Q: Two chains to start with. The target is a DksA C4-type domain-containing protein from Chloroflexota: MGRWLSAEQVRAVAAVMRLFVEDDLANGVSPTRGLWCDACERVRPAPGFIRYEQRQVCNACATEYEIQRARGLVRSIKEYLTAIRARRNAERP
The binder is a nanobody: QVQLVESGGGLVQPGGSLRLSCAASRSISKLKIIGWYRQAPGKERESVASHFLGILTFYADSVKGRFTISRDNAKNTVYLQMNSLKPEDTAVYYCTTIRSLLFRESWGQGTQVTVSS

Predicted starting complex, target first:
Amino acid sequence: MGRWLSAEQVRAVAAVMRLFVEDDLANGVSPTRGLWCDACERVRPAPGFIRYEQRQVCNACATEYEIQRARGLVRSIKEYLTAIRARRNAERP
Amino acid sequence: QVQLVESGGGLVQPGGSLRLSCAASRSISKLKIIGWYRQAPGKERESVASHFLGILTFYADSVKGRFTISRDNAKNTVYLQMNSLKPEDTAVYYCTTIRSLLFRESWGQGTQVTVSS
């Protein structure tokens, strides 16, 4: 069952996730380095990538996941990944 | 590296209370996201409570109103106060932090909570 978050609360989660990008840049991670994102299944800029268990997820996808987790829509990274794969498959002709 | 060690689990009766502790090897005031997960036998690990850098705290619907996450920066410890415990709360409870890919994630062995009459 999901829960309401205000726009301010959503922005606060995103702001915390952005701090991971800033930390990686400060530690010398190149913004032109690419890494494979297990969520969106694309090569994405390396700064702010998050490790969830055995998975690596770009900052944009990790931010969406954390917002959905804060809303109670998903309980784990595995649930999130399962849901986005199902949505992607349903959208194919 | 941040090391997190859970303690405080045990066997309690339905309606009872426990307080779990999560001791960190370094200052918790600099951890961006810290929280509690649990895993019951035969089930997947699930989020229970999370604390976002002092800005936002949220709880799984199944524990809201019964569980409270808190922190003591001076002791580098995060707590999970669990009240009105139910058999459905039986699980191994883990304290975790969300880390960038460059830092190794640290998981402890967890602490067992068993709610049974």
Numbering is sequential along each chain. Where do they meet?

A: Mostly on the target's helices. Val13, Val16, Leu19 and Phe20 offer a greasy surface, with Asp23 and Asp24 at one side and Glu66 and Arg69 at another; a strand, Ile50 to Tyr52, lies against the binder's CDR3. Structures and binding outcomes alike are a prediction model's reasonable guesses, not measurements, so whether any design really binds is unknown.

Q: Take Phe58Ile/Glu105Gln. Phe58, in CDR2, rests on the target's Arg69 and Ala70; Glu105, in CDR3, only grazes Arg51 and Glu53. Is predicted binding preserved, improved or reduced?

A: Improved, by prediction, so both mutations carry forward. Ile58 keeps the contacts with Arg69 and Ala70, and Gln105 still grazes Arg51. Removing a negative charge near Glu53 may help, but the two mutations aren't separated.

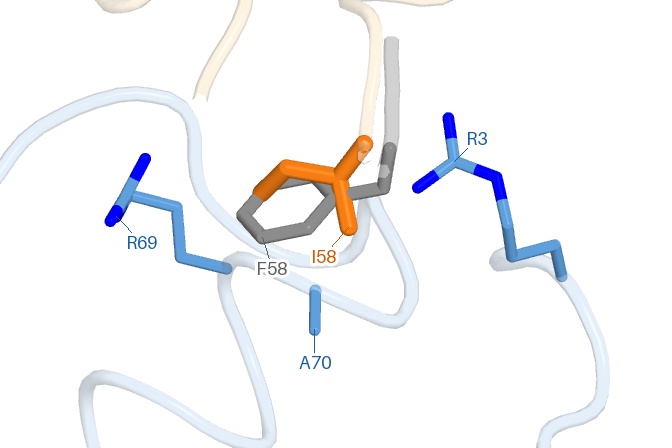
Close-up of Phe58Ile near target residues Arg3, Arg69 and Ala70, with the old side chain gray, the new one orange and the target blue. Only one of the repeated predictions is pictured each time, with dashes for its possible hydrogen bonds; some don't hold up in repeat predictions, and the text doesn't count them.

Q: Next, Lys32Arg/Phe103Lys. Lys32, in CDR1, touches Leu19 and Phe20 and forms a salt bridge with Asp23. Phe103, in CDR3, has no steady target contact. Is the variant predicted to outperform the incumbent?

A: Yes, it is predicted to outperform, and it becomes the incumbent. Arg32 keeps all of Lys32's contacts. Lys103 gains a salt bridge with Asp24, contact with Phe20, a side-chain hydrogen bond to Phe49's backbone and a backbone pairing with Arg51. A positive charge facing Asp24 is the likely benefit, though the mutations came together.

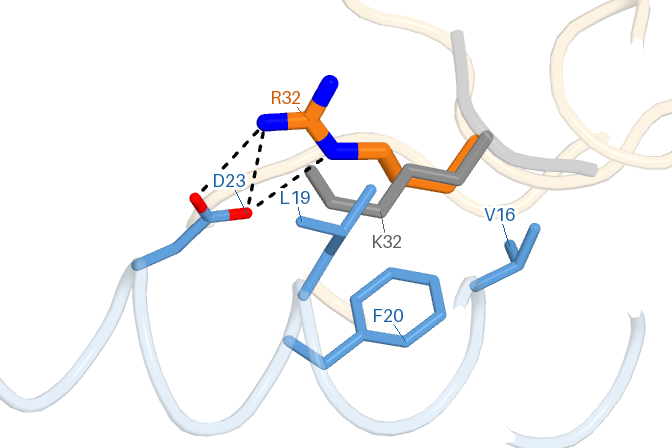
Close-up of Lys32Arg near target residues Val16, Leu19, Phe20 and Asp23.

Q: I'm deciding whether to order Phe52Leu/Lys103Trp. Phe52, in CDR2, sits against Val13 and Val16; Lys103 has the Asp24 and strand contacts just described. Is predicted binding better or worse than the incumbent's?

A: Far worse, by prediction; the incumbent stays. Leu52 keeps Val13 but loses Val16, and Trp103 merely brushes Asp24 and Asn27. Tryptophan has no charge to offer Asp24, which probably contributes, but the smaller Leu52 may matter too.

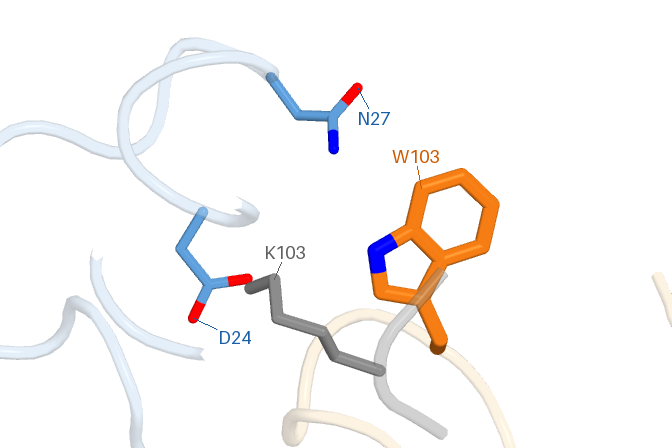
Close-up of Lys103Trp, the old binder laid onto the new pose, with target residues Asp24 and Asn27.

Q: Now Phe52Tyr alone, again replacing a side chain that rests on Val13 and Val16. Is predicted binding preserved, improved or reduced?

A: Preserved: the prediction is about level, and the incumbent keeps Phe52. Tyr52 holds both valines and adds hydrogen bonds to Glu66 and Arg69. The ring seems to be what counts here, with the new polar contacts bringing no clear gain.

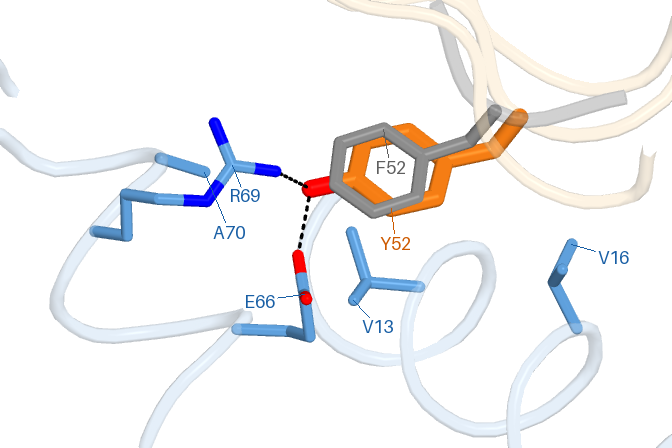
Close-up of Phe52Tyr near target residues Val13, Val16, Glu66, Arg69 and Ala70.

Q: What about Tyr59Leu/Leu101Gln? Tyr59, at the end of CDR2, gives a backbone hydrogen bond to Arg3. Leu101, in CDR3, packs against Asp23 and Asn27. Does the model expect this variant to outperform the incumbent?

A: No, it is predicted to underperform by a wide margin, and the incumbent stands. Leu59 keeps the backbone bond, but Gln101 has no steady contact, and Lys103 loses its bond to Phe49's backbone. Swapping a greasy side chain for a polar one at 101 may hurt; the share due to 59 is unclear.

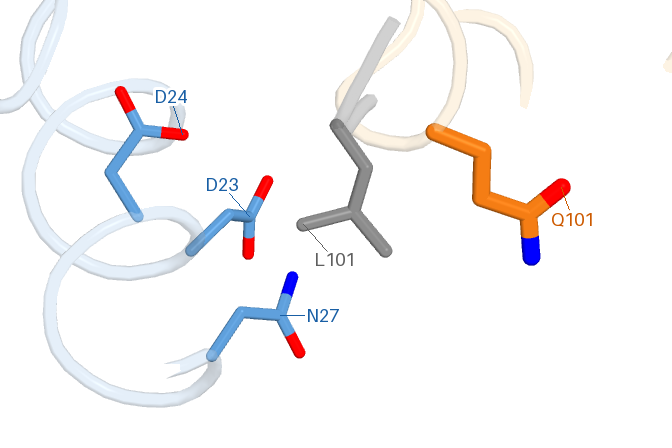
Close-up of Leu101Gln near target residues Asp23, Asp24 and Asn27.

Q: I'm weighing an order for Tyr59Asp/Lys103Trp/Gln105Met. Tyr59 and Lys103 are as before; Gln105 now pairs with Arg51 through its backbone and touches Tyr52. Better or worse than the incumbent, by prediction?

A: Far worse, so nothing carries forward. Asp59 gains a salt bridge with Arg3, yet Trp103 and Met105 both lose steady contact. The missing positive charge opposite Asp24 again looks costly, though three mutations share the result.

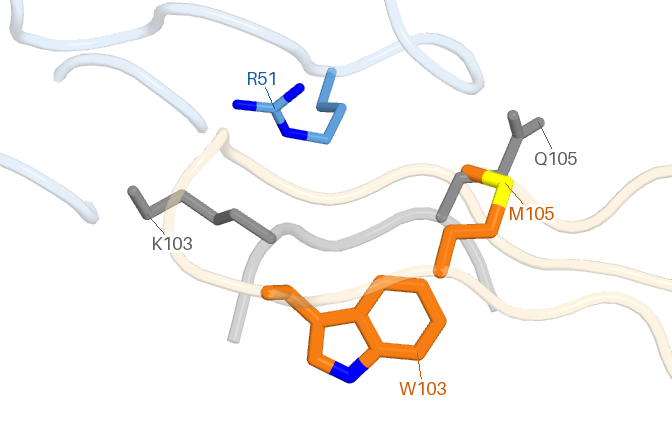
Close-up of Lys103Trp and Gln105Met, the old binder laid onto the new pose, with target residue Arg51.

Q: Consider Ile33Leu/Arg104Trp. Ile33, in CDR1, sits against Phe20 and Glu66. Arg104, in CDR3, lies along Arg51 despite their like charges. Is predicted binding preserved, improved or reduced?

A: Reduced, and by a lot; the incumbent is unchanged. Leu33 keeps Glu66 but not Phe20, while Trp104 still covers Arg51. Lys103 also loses some contact with Asp24. Relieving the like charge brings no visible benefit, and the contacts don't show which mutation does the harm.

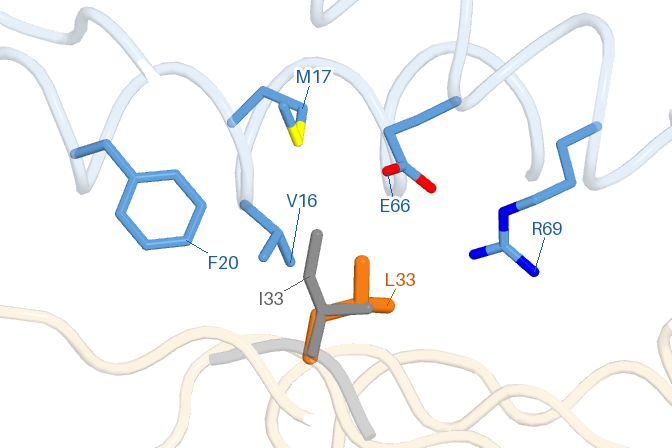
Close-up of Ile33Leu near target residues Val16, Met17, Phe20, Glu66 and Arg69.

Q: Lys103Tyr on its own, then. Lys103 still bridges to Asp24, touches Phe20 and bonds to the strand. Is the variant predicted to outperform the incumbent?

A: No, it is predicted to fall far short, and Lys103 stays. Tyr103 pairs through its backbone with Phe49 and Arg51, but the salt bridge and the Phe20 contact are gone. With only one mutation, the loss belongs to this position, and the missing charge is the likeliest reason.

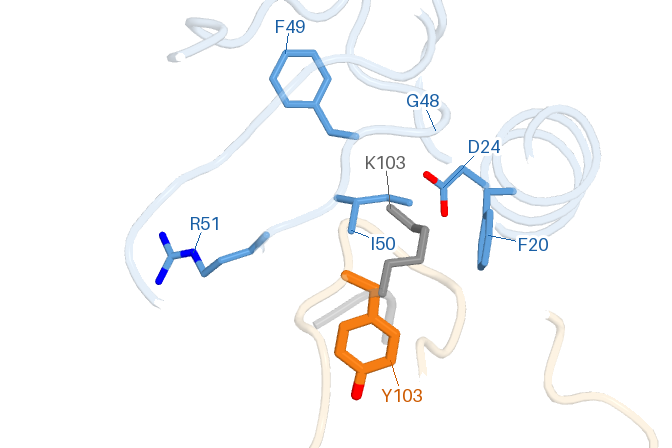
Close-up of Lys103Tyr near target residues Phe20, Asp24, Gly48, Phe49, Ile50 and Arg51.

Q: Should I order Arg32Gly/Phe52Tyr? Arg32 covers Leu19 and Phe20 and bridges to Asp23; Phe52 rests on Val13 and Val16. Is the predicted binding better or worse?

A: Far worse, and the incumbent stays. Gly32 only grazes Val16, while Tyr52 keeps Val13 and bonds to Glu66 and Arg69. Since Phe52Tyr alone is predicted to be neutral, suspicion falls on Arg32Gly, which removes both the charge and the bulk.

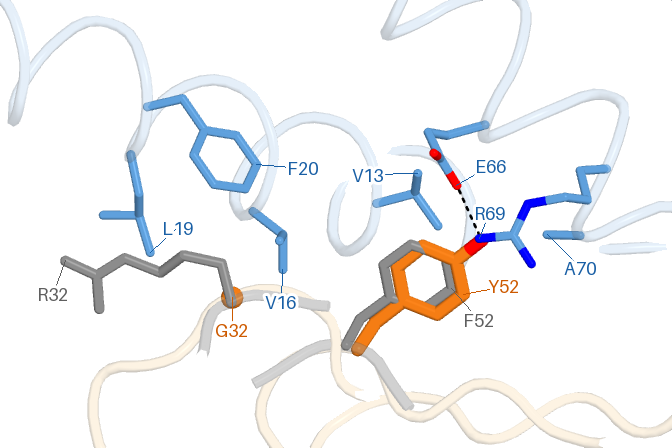
Close-up of Phe52Tyr and Arg32Gly near target residues Val13, Val16, Leu19, Phe20, Glu66, Arg69 and Ala70.

Q: Tyr59Pro alone comes next, at the position whose backbone bonds to Arg3. Is predicted binding preserved, improved or reduced?

A: Reduced, by a large margin, so Tyr59 remains. Pro59 keeps the bond to Arg3. Elsewhere Ile98 leaves Ile50 and Ser100 loses its hydrogen bond to Asp23. The contacts at 59 itself don't explain the drop.

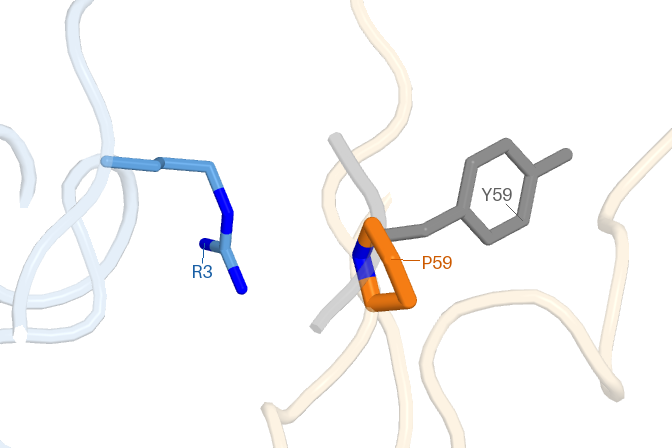
Close-up of Tyr59Pro near target residue Arg3.

Q: And Ile55Leu? Ile55, in CDR2, sits against Ala12. Does the model rank this variant above the incumbent?

A: Yes, it is predicted to outperform, and Leu55 carries forward. Its contact moves from Ala12 to Val16. The two side chains are equally greasy, so a better fit of leucine's shape is a plausible but tentative reason.

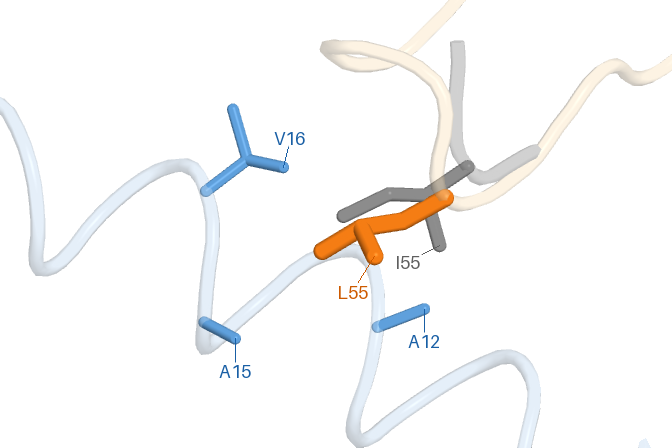
Close-up of Ile55Leu near target residues Ala12, Ala15 and Val16.

Q: I may order Tyr59Val/Leu101Val. Tyr59 offers its backbone to Arg3, and Leu101 touches Asp23 and Asn27. Better or worse than the incumbent, by prediction?

A: Far worse; both mutations are dropped. Val59 retains the backbone bond, but Val101 makes no steady contact. Valine is smaller than leucine and may not fill the space, though the change at 59 could be just as responsible.

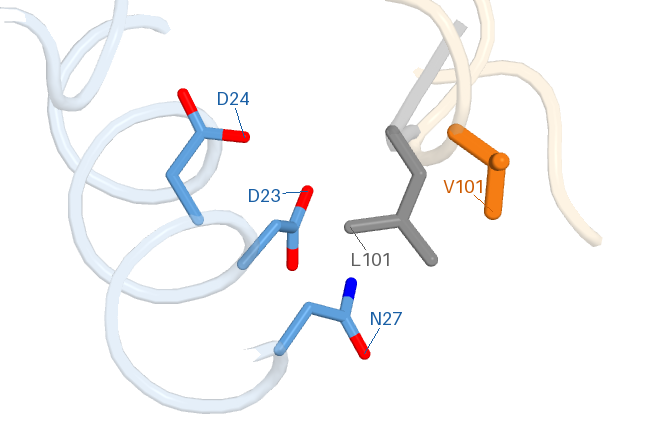
Close-up of Leu101Val near target residues Asp23, Asp24 and Asn27.

Q: Try Ser50Asn/Leu53Ile/Leu101Gln. In CDR2, Ser50 hydrogen-bonds to Arg69 and Leu53 packs against Val16 and Leu19; Leu101 still meets Asp23 and Asn27. Is predicted binding preserved, improved or reduced?

A: Reduced, again by a lot, and the incumbent holds. Asn50 bonds to both Glu66 and Arg69, but Ile53 loses its steady contacts, and Gln101 shifts to Val29 and a backbone pairing with Phe49. Added polar bonds don't rescue the variant; the blame can't be divided.

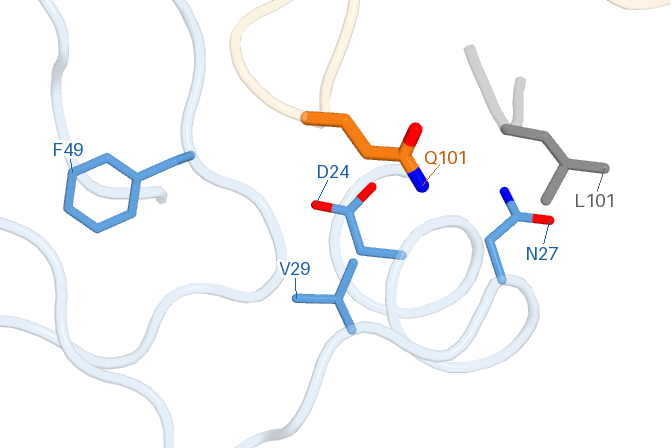
Close-up of Leu101Gln, the old binder laid onto the new pose, with target residues Asp24, Asn27, Val29 and Phe49.

Q: Then Leu56Gly, where Leu56, in CDR2, covers Gln9 and Ala12. Is it predicted to beat the incumbent?

A: No, it is predicted to do far worse, and Leu56 stays. Gly56 touches nothing steadily, and neighboring Leu53 loses Val16 and Leu19 as well. Glycine has no side chain to cover the helix, which probably matters.

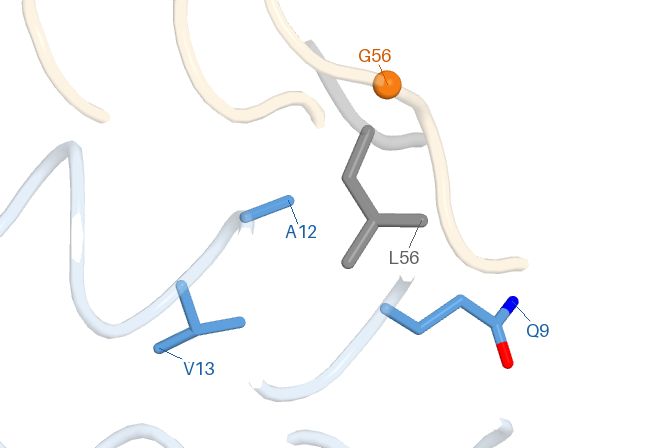
Close-up of Leu56Gly near target residues Gln9, Ala12 and Val13.

Q: I'm considering Phe52Tyr/Leu53Ser for an order. Phe52 rests on Val13 and Val16, Leu53 on Val16 and Leu19. Does the prediction favor it over the incumbent?

A: It does: predicted binding is better, and both mutations carry forward. Tyr52 holds the valines, touches Glu66 and bonds to Glu66 and Arg69, whereas Ser53 only skims Val16. Phe52Tyr was level by itself in an earlier background, so the gain may need the pair or Ser53. The contacts don't say why losing Leu53 is acceptable.

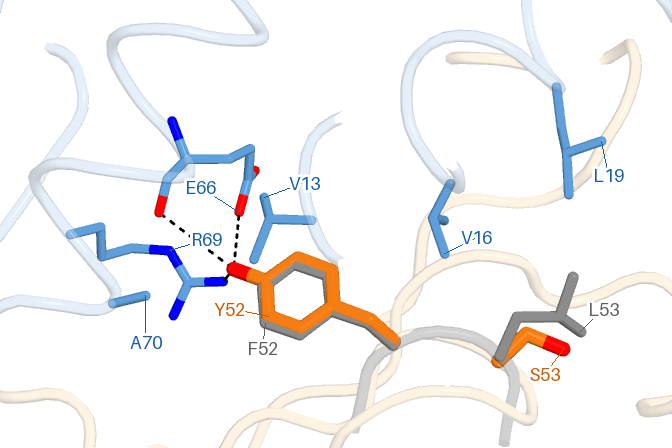
Close-up of Phe52Tyr and Leu53Ser near target residues Val13, Val16, Leu19, Glu66, Arg69 and Ala70.

Q: Now Leu55Tyr/Leu56Ala/Lys103Arg. Leu55 touches Ala12 and Val16, Leu56 covers Gln9 and Ala12, and Lys103 bridges to Asp24 while lying against Phe20 and the strand. Is predicted binding preserved, improved or reduced?

A: Improved, by prediction, and all three mutations join the incumbent. Tyr55 adds Ala15 to the old contacts, and Ala56 just skims Ala12. Arg103 gives up Phe20 and sits near the like-charged Arg33, but keeps the Asp24 bridge and the backbone pairing with Arg51. Tyr55's larger surface may compensate for the trimmed 56, though no mutation is isolated.

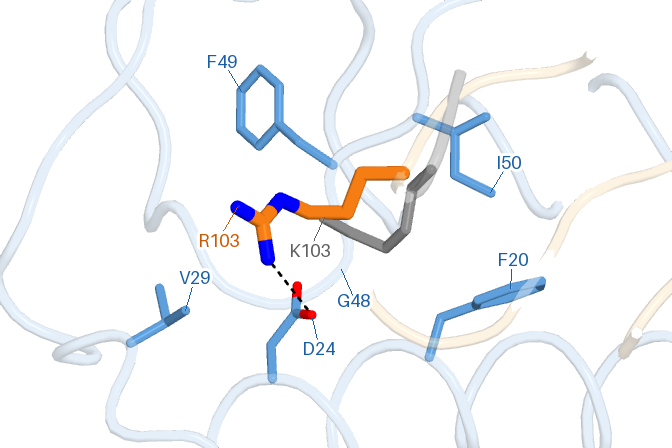
Close-up of Lys103Arg near target residues Phe20, Asp24, Val29, Gly48, Phe49 and Ile50.

Q: Next, Tyr52Arg/Arg99Ser. Tyr52 sits on Val13 and Val16 and bonds to Glu66 and Arg69; Arg99, in CDR3, only skims Phe20. Is the variant predicted to outperform the incumbent?

A: No, it is predicted to be far weaker, and the incumbent stays. The model settles on no reliable placement, so new contacts can't be read. An arginine at 52 would bring positive charge near the target's Arg69 and lose the aromatic ring, a likely but unisolated problem.

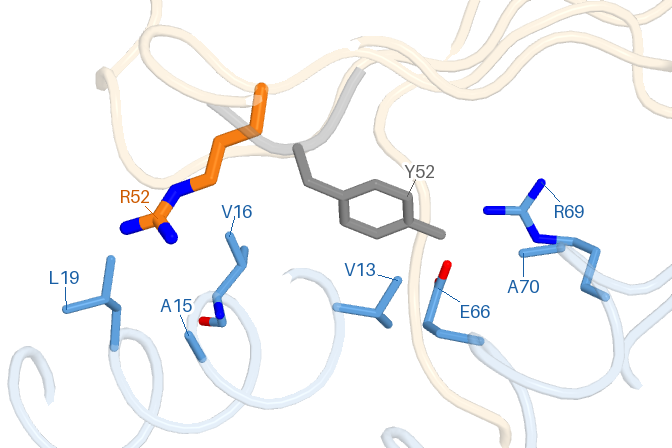
Close-up of Tyr52Arg, the variant laid onto the earlier design's pose, with target residues Val13, Ala15, Val16, Leu19, Glu66, Arg69 and Ala70.

Q: Would you expect Tyr55Phe/Ser100Thr to be worth ordering? Tyr55 lies over Ala12, Ala15 and Val16, and Ser100, in CDR3, hydrogen-bonds to Asp23. Better or worse than the incumbent?

A: Worse, by prediction, so neither mutation is kept. Phe55 holds the old contacts and adds Leu19; Thr100 keeps its bond and also rests on Asp23. The contacts therefore don't explain the drop, though Phe55 does lack tyrosine's hydroxyl.

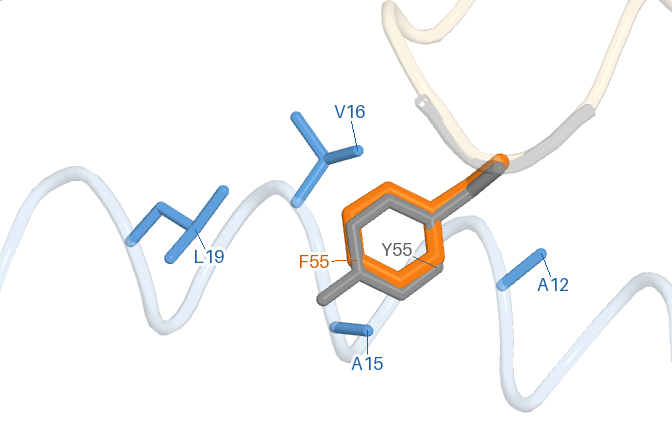
Close-up of Tyr55Phe near target residues Ala12, Ala15, Val16 and Leu19.

Q: Which design comes out on top overall?

A: The incumbent carrying Leu55Tyr/Leu56Ala/Lys103Arg, predicted to bind far better than the starting design. Its sequence: QVQLVESGGGLVQPGGSLRLSCAASRSISKLRIIGWYRQAPGKERESVASHYSGYATIYADSVKGRFTISRDNAKNTVYLQMNSLKPEDTAVYYCTTIRSLLRRQSWGQGTQVTVSS

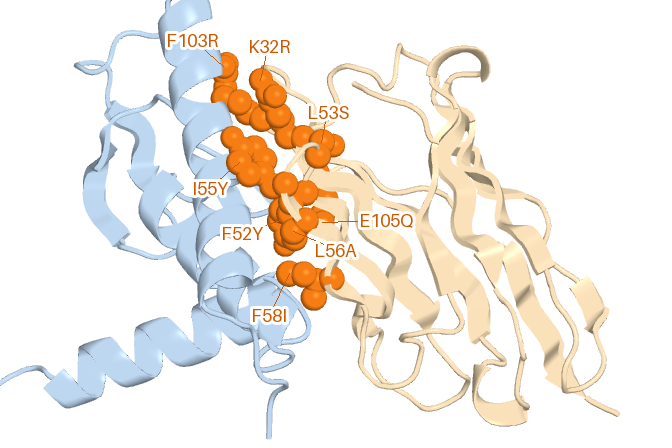
The whole final complex, target pale blue and binder pale orange, with the side chains that differ from the start as orange spheres.

Q: So what does this target want from a binder?

A: The predictions favor positive charge facing its acidic edge. Arg32 meets Asp23, and Lys103 or Arg103 meets Asp24; tyrosine at 103 is costly alone, and tryptophan appears only in losing combinations. Avoid glycine at 32.

Over the helices, they favor an aromatic ring at 52, where phenylalanine and tyrosine are level when compared directly, while leucine and arginine occur only in losing combinations. At 55, leucine beats isoleucine, and tyrosine arrives with a further gain, though in company. Position 56 tolerates alanine alongside Tyr55, but glycine beside Leu55 is costly.

In CDR3, keep Leu101 against Asp23 and Asn27: glutamine and valine fail there, though never tested alone. Keep Tyr59 too. Proline alone is costly, and leucine, valine and aspartate all sit in losing variants, for reasons the contacts don't reveal. More broadly, an added hydrogen bond or salt bridge is no guarantee of better predicted binding if it comes with the loss of a well-placed greasy or charged contact.